How can a helical binder grip a surface made largely of loops, where aromatic rings, exposed backbone and charged side chains sit close together? That is the problem posed by this site on a DUF4253 domain-containing protein from Bacillales.

Target sequence: MNREERRKRLEELLKERKMKENKLEAERRIAEMLALFPDQANVEILDDKESDRVENEMTEVFPFAWYGRIDWNQWSNKMIIANEDIADIPAIISSLNIDNAIPVYLIVGIYKYPLAKTSLPAVLDNIEEVMSMGADQYIYCPLSKYVIEFSHDDIITLGWL

Starting minibinder, 70 residues: DEERRLREVERYIEQFIDEMKVLFKNFRAYIRRNNDDDDDDDDDDDEAYAILIREIRKYRRWLIRKIRRA

A model of the two together, with the target as the first chain:
Amino acid sequence: MNREERRKRLEELLKERKMKENKLEAERRIAEMLALFPDQANVEILDDKESDRVENEMTEVFPFAWYGRIDWNQWSNKMIIANEDIADIPAIISSLNIDNAIPVYLIVGIYKYPLAKTSLPAVLDNIEEVMSMGADQYIYCPLSKYVIEFSHDDIITLGWL
Amino acid sequence: DEERRLREVERYIEQFIDEMKVLFKNFRAYIRRNNDDDDDDDDDDDEAYAILIREIRKYRRWLIRKIRRA
Repeated sequence: MNREERRKRLEELLKERKMKENKLEAERRIAEMLALFPDQANVEILDDKESDRVENEMTEVFPFAWYGRIDWNQWSNKMIIANEDIADIPAIISSLNIDNAIPVYLIVGIYKYPLAKTSLPAVLDNIEEVMSMGADQYIYCPLSKYVIEFSHDDIITLGWL
Repeated sequence: DEERRLREVERYIEQFIDEMKVLFKNFRAYIRRNNDDDDDDDDDDDEAYAILIREIRKYRRWLIRKIRRA
């Protein structure tokens, strides 16, 4: 085997190793998302294409600033929720005549993790584990047109259209 | 146990580093869009730098809280 053939073979082996590592990392991230919901049967983990589509939609609907969070000064339909009132979020949404039974998307790191689609109670029942995933998290319901931002400032904001 | 706590602290530090990388990527993109816009207002750049510094301080406080509670 000449020098050119050896170099080409090495490049192929390194590419194969990188692809295997990427596949394992993707599998780990899916497992991390599923682990947030240990007792839930109805959790769908979105693939990358659908995750990107939903994330892009959310950032177009709500006034995200360049630093990656919603600029709530540009939004009037909003309410700050105290951490001790997290369990009351479904009732608060219902009091606004918003359907809280429609499935939501959980986003724990924009473009880092695949999205999870599940019920609002499933996310809230596991909220402490959810909040350990990254600095900021979003619960987004495009059909009912609301978002809940869990900011790294420990501020929870409910926004609706 | 103590080993589990150390692993958790390491995870938060890794998250912080990732957030700083994303924050700077977004900052660079924001500055570039302002320069492409032909609206030559240097005050916009100064405001963006002030926001960047404020965000870094917020992430630092977040990291410290997570480490303390780990």

The binder's first helix runs from target S132, past G134 and A135, to the rings of W66 and Y67. Its second helix returns from those rings toward target R69, H152, D153 and D154. Every structure and binding outcome here is predicted, and none is measured. Each candidate is made from the parent, meaning the best design so far.

## Candidate 1

Is binding to the target preserved in the Y30→H + K58→L variant?

Result: Preserved and improved, in the prediction. Binder H30 rests against target W66, as the tyrosine does. Binder L58 stays against target D153 but gives up the lysine's salt bridge, so that charge pair appears dispensable.

Elsewhere, binder E55 gains a hydrogen bond to target H152, and binder K66 gains one to the backbone of target M131. Binder Q15 and Y59 lose theirs to target S132 and D136, and binder R54 comes near the like-charged target R69. Neither mutation can be credited alone, and both are carried forward in the new parent.

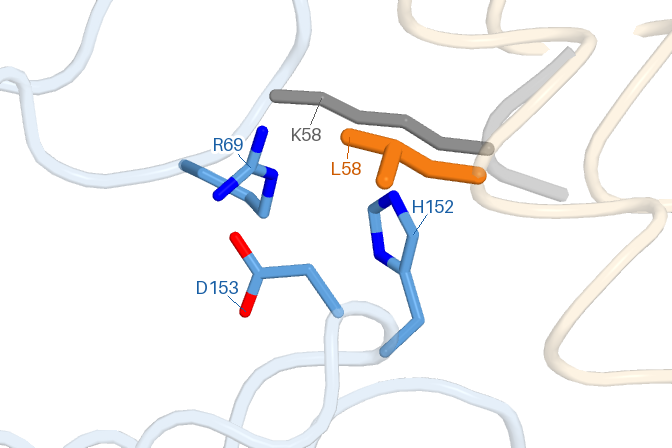
K58→L beside target R69, H152 and D153, with the old side chain gray, the new one orange and target residues blue. Only one of the repeated predictions is pictured each time, with dashes for its possible hydrogen bonds; the text follows the consensus of the predictions, so the two can differ.

## Candidate 2

Is it true that L23→V + N26→D + E55→D would leave binding unaffected?

Result: No, predicted binding drops sharply. In the parent, binder L23 touches target Y67, and binder N26 hydrogen-bonds to the backbone of target W66. Binder E55 meets target Y67 and H152 while forming a salt bridge with target R69. The shorter valine and aspartate at 23 and 55 may not reach, though the variant cannot be placed reliably. The parent stays.

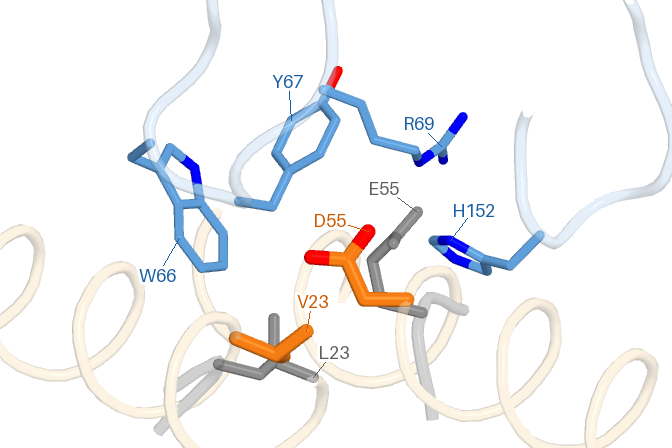
E55→D and L23→V laid onto the parent's pose, near target W66, Y67, R69 and H152.

## Candidate 3

Does F27→Q + E55→F improve binding to the target?

Result: No, it makes predicted binding much worse. The binder trades a ring lying on target W66 for a polar amide, and loses the carboxylate that pairs with target R69. Either could matter, but no dependable arrangement emerges to show which. Neither mutation is kept.

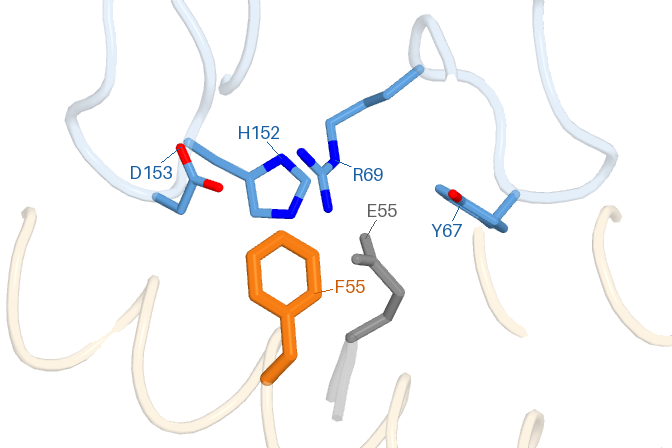
E55→F overlaid on the parent's pose, with target Y67, R69 and H152.

## Candidate 4

Could you tell me whether Y12→L + R54→I + W62→I improves affinity?

Result: No, modelled affinity falls steeply. In the parent, binder W62 spreads across target G134, A135 and H152, while binder Y12 only grazes target S132. Isoleucine probably cannot cover the same patch, and any relief from removing the positive charge near target R69 does not compensate. The variant's placement is uncertain, and the parent stands.

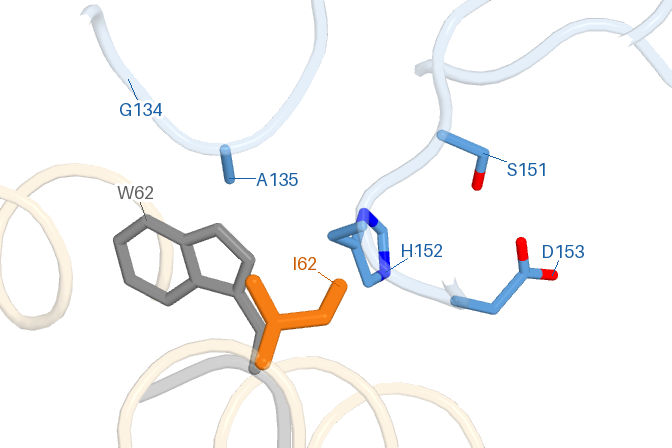
W62→I laid onto the parent's pose, with target G134, A135, S151, H152 and D153.

## Candidate 5

Is binding preserved with R11→A + F27→M?

Result: No, it is predicted to be greatly reduced. Alanine cannot supply binder R11's hydrogen bond to the backbone of target S132, and methionine replaces a flat ring on target W66 with a flexible chain. This may loosen both ends of the first helix's contact, although the model settles on no clear complex. The parent is retained.

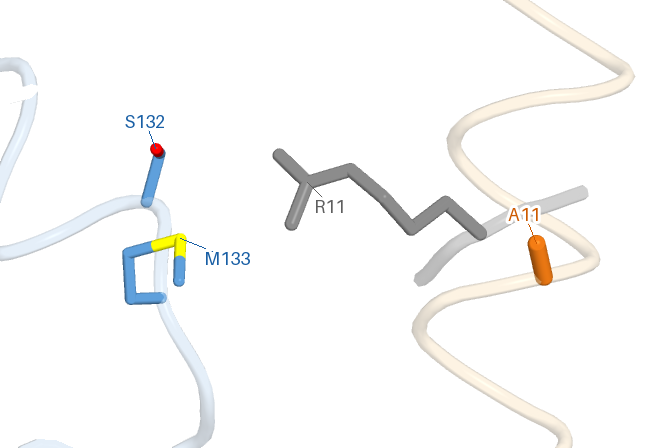
R11→A overlaid on the parent's pose, beside target S132 and M133.

## Candidate 6

Would R54→T + R65→Y leave binding unaffected?

Result: No, computed binding drops a long way. Binder R65 hydrogen-bonds to the backbone of target H152 and lies against D154, an acidic setting that plausibly suits arginine better than tyrosine. Threonine at binder position 54 removes a possible repulsion from target R69, yet the variant finds no convincing fit and is set aside.

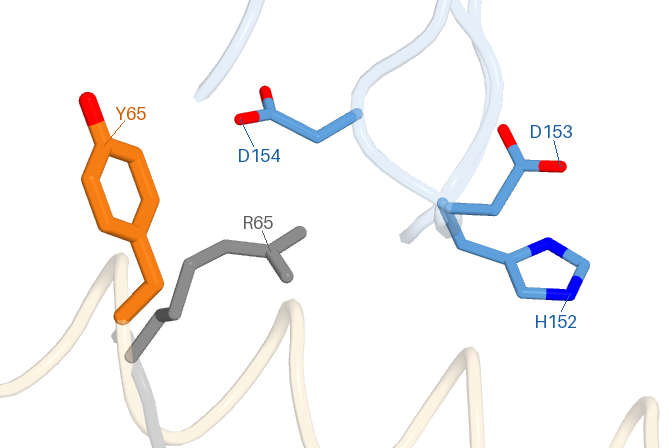
R65→Y laid onto the parent's pose, with target H152, D153 and D154.

## Candidate 7

Does L23→W + F27→I + R65→H improve binding?

Result: No, predicted binding is far worse. The docking is unresolved, so the parent's contacts are the only guide. Tryptophan may crowd target Y67, isoleucine offers target W66 no ring, and histidine may fall short of the target H152 backbone. None is carried forward.

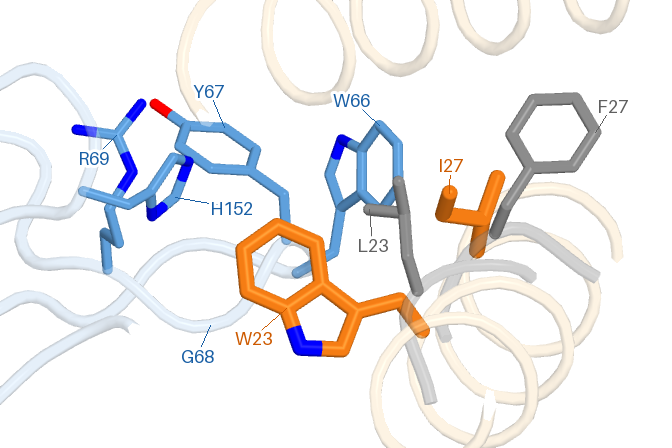
L23→W and F27→I overlaid on the parent's pose, near target W66, Y67, G68, R69 and H152.

## Candidate 8

Can you say whether Q15→N + E55→W + R65→G improves affinity?

Result: No, expected affinity drops heavily. Binder Q15 only brushes target S132 and G134, so the other mutations seem likelier causes. They remove the salt bridge to target R69 and hydrogen bonds to target H152, and glycine can also weaken a helix. No trustworthy structure is available to confirm this, and the parent stays.

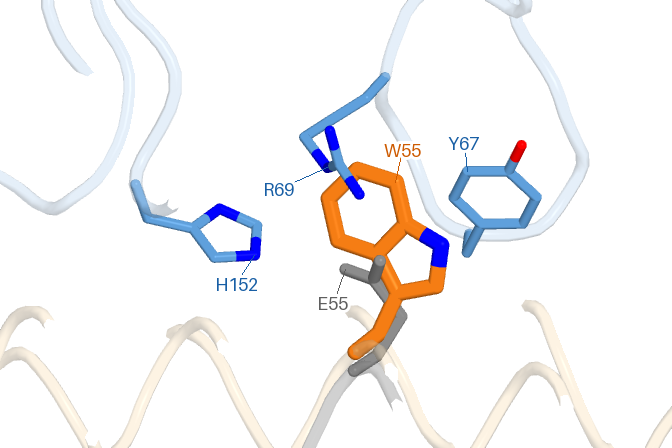
E55→W laid onto the parent's pose, beside target Y67, R69 and H152.

## Candidate 9

Is binding preserved in the L23→I + F27→Y + W62→T variant?

Result: No, it is much reduced in the model. Binder Y27 still lies on target W66, but binder I23 only skims target W66 and Y67. Binder T62 reaches target A135 alone, without the tryptophan's hold on G134 and H152.

Binder R65 and K66 also lose their hydrogen bonds to the target backbone. New contacts, including a bond from binder R61 to the target H152 backbone, apparently cannot offset these losses. The parent is unchanged.

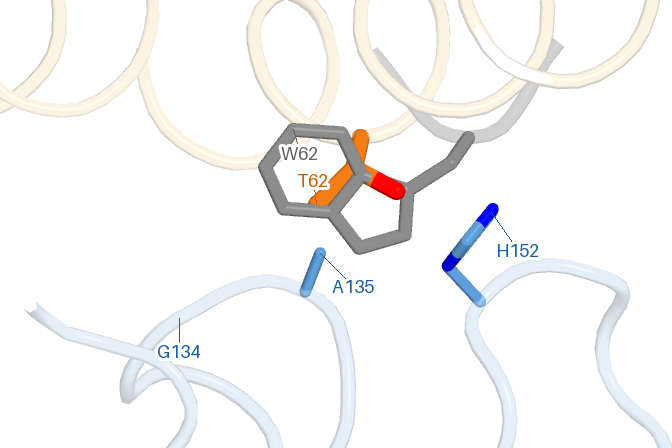
W62→T with target G134, A135 and H152.

## Candidate 10

Is it true that R11→D + Q15→H would leave binding unaffected?

Result: No, predicted binding falls sharply. Binder H15 settles against target Y113 and G134, but binder D11 makes no lasting contact. Aspartate cannot donate the hydrogen bond that arginine gives the target S132 backbone, which may explain part of the decline. Binder K66 also loses its bond to target M131. Both mutations are dropped.

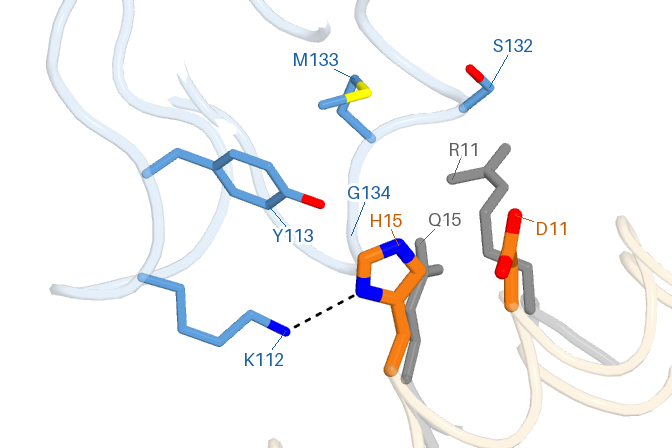
Q15→H and R11→D near target K112, Y113, S132, M133 and G134.

## Candidate 11

Does L58→M + Y59→R improve binding?

Result: No, it makes modelled binding much worse. Binder M58 touches target H152 as well as D153, and binder R59 gains a salt bridge to target D136 and a hydrogen bond to the target Y67 backbone. However, the arginine sits near the positive target R69 and lacks the tyrosine's contact with target A135, while binder E55 and K66 lose their hydrogen bonds. These costs may outweigh the new pairings. The parent stands.

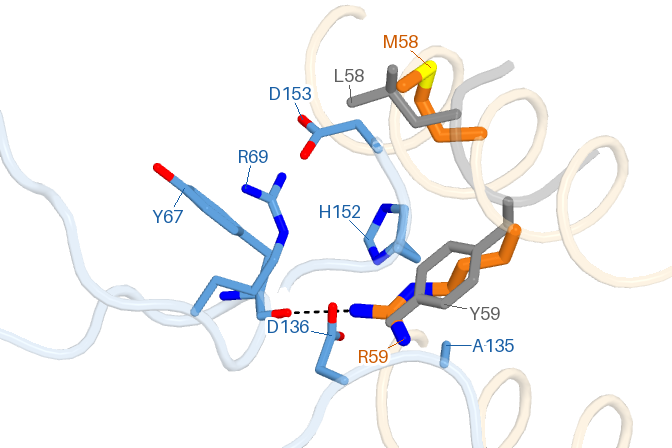
Y59→R and L58→M among target Y67, R69, A135, D136, H152 and D153.

## Candidate 12

Could you tell me whether Y59→F + K66→L improves affinity?

Result: No, predicted affinity drops. Binder F59 keeps the ring's contacts with target A135 and H152, whereas binder L66 loses the lysine's hydrogen bond to the target M131 backbone. That points toward K66→L, though the pair does not isolate it. Neither is kept.

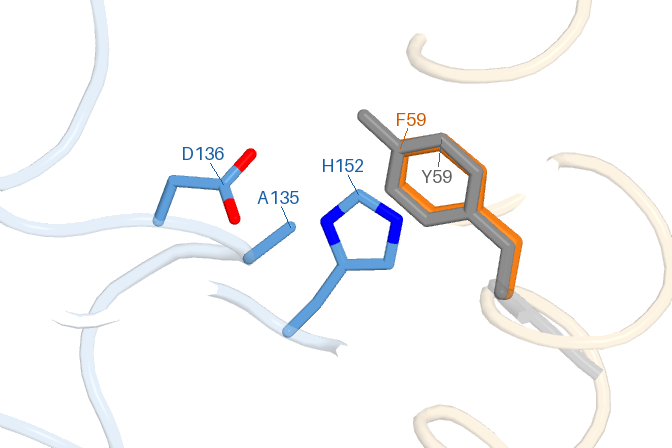
Y59→F beside target A135, D136 and H152.

## Candidate 13

Is binding preserved with N26→Q + F27→W + H30→K?

Result: No, it is predicted to be far weaker. All three binder positions touch target W66 in the parent. A longer amide, a bulkier ring and a flexible cation may together spoil the cradle around that tryptophan, but the variant's position remains undetermined. The parent stays.

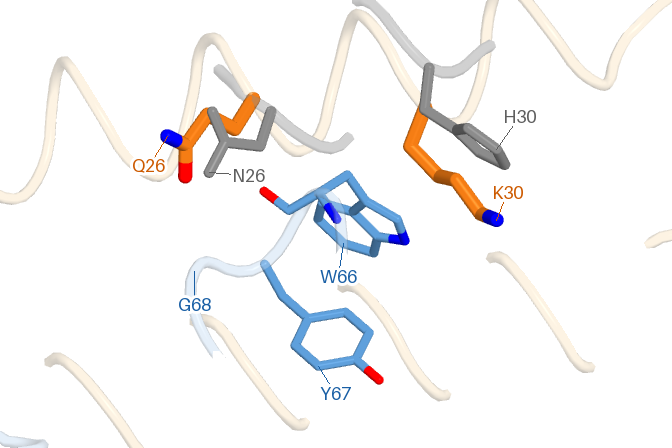
N26→Q and H30→K overlaid on the parent's pose, with target W66, Y67 and G68.

## Candidate 14

Would Q15→I + N26→A + D41→S leave binding unaffected?

Result: No, predicted binding rises. Binder I15 sits against target G134, which the glutamine only brushes, and glycine's lack of a side chain plausibly leaves room for it. Binder A26 still touches target W66 without the asparagine's hydrogen bond, and alanine generally favors helices. Binder position 41 has no persistent target contact before or after. The gain belongs to the three together, and all enter the new parent.

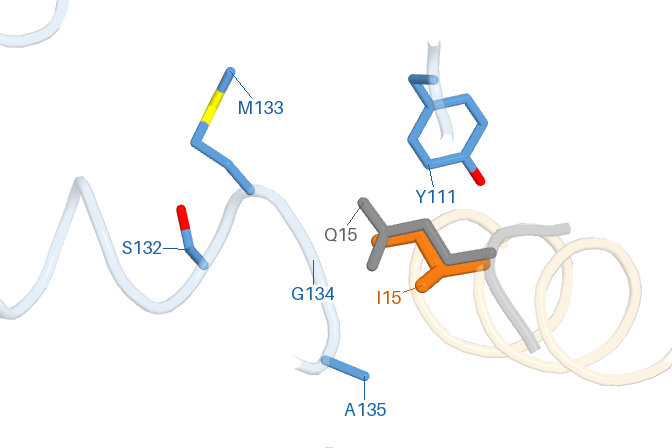
Q15→I near target Y111, S132, M133, G134 and A135.

## Candidate 15

Does L52→F + Y59→F + R69→A in the binder improve binding?

Result: No, it is roughly neutral in the prediction. Binder position 52 grazes target W66 with either side chain, and the binder's own position 69 makes no sustained contact. Binder F59 still covers target A135 and H152, suggesting that the ring matters more than the hydroxyl. The parent is retained.

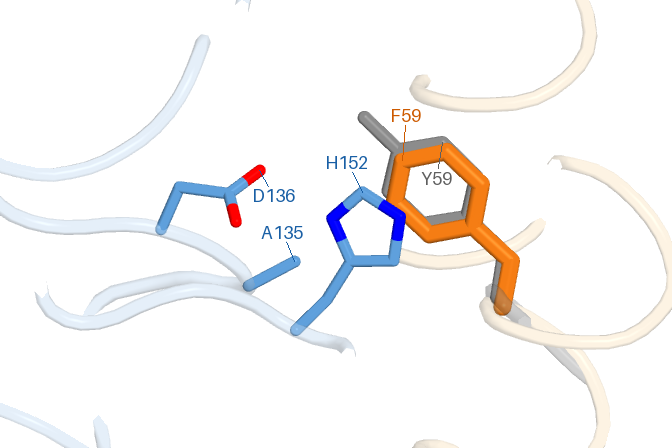
Y59→F with target A135, D136 and H152.

## Candidate 16

Can you say whether L58→F + W62→D + R65→Y improves affinity?

Result: No, computed affinity drops steeply. Binder D62 and Y65 no longer hold the target, and binder F58 meets target A135 and H152 instead of D153. The whole binder shifts: its R11 leaves target S132 for a salt bridge with target E25, and its I15 and E19 leave target G134 and A135. Losing the broad tryptophan and its neighboring arginine plausibly unseats it. The parent stands.

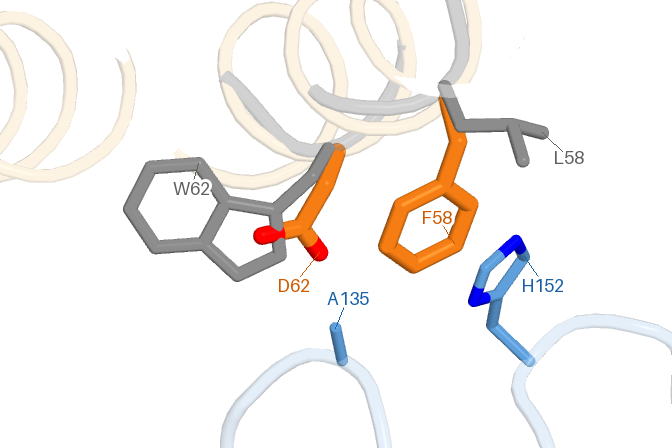
L58→F and W62→D near target A135 and H152, with the parent laid onto the new pose.

## What does this target want from a binder?

The best design is candidate 14, which carries Q15→I + N26→A + Y30→H + D41→S + K58→L. It is predicted to bind far better than the start, with a confidently modelled interface.

Final sequence: DEERRLREVERYIEIFIDEMKVLFKAFRAHIRRNNDDDDDSDDDDDEAYAILIREIRLYRRWLIRKIRRA

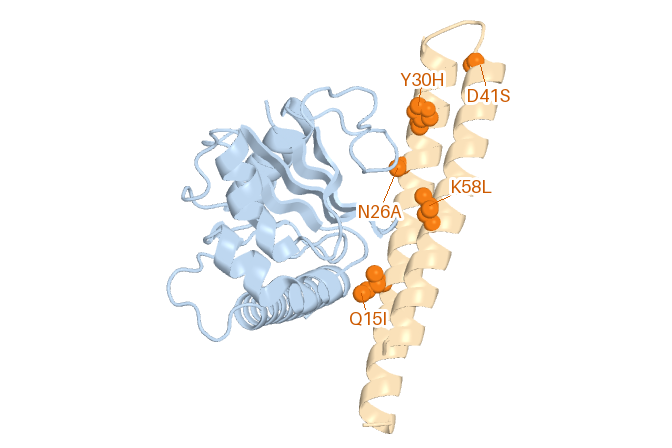
The final complex, with the target pale blue, the binder pale orange and side chains that differ from the start as orange spheres.

On the binder's first helix, the predictions favor a long hydrogen-bond donor, R11, for the target S132 backbone, and nonpolar I15 against target G134. Binder L23, A26, F27 and H30, joined by I51 from the second helix, provide a mostly nonpolar and aromatic surface for target W66 and Y67.

On the second helix, they favor the binder's acidic E55 for target R69 and H152, with leucine sufficing at 58. They also favor an aromatic ring at binder position 59, broad W62 over target G134, A135 and H152, and binder R65 reaching the target H152 backbone.

They disfavor combinations that shrink binder W62, replace its R11, L23, F27, E55 or R65, or put a positive charge at 59. Because every candidate combines mutations, these preferences for individual positions remain inferences.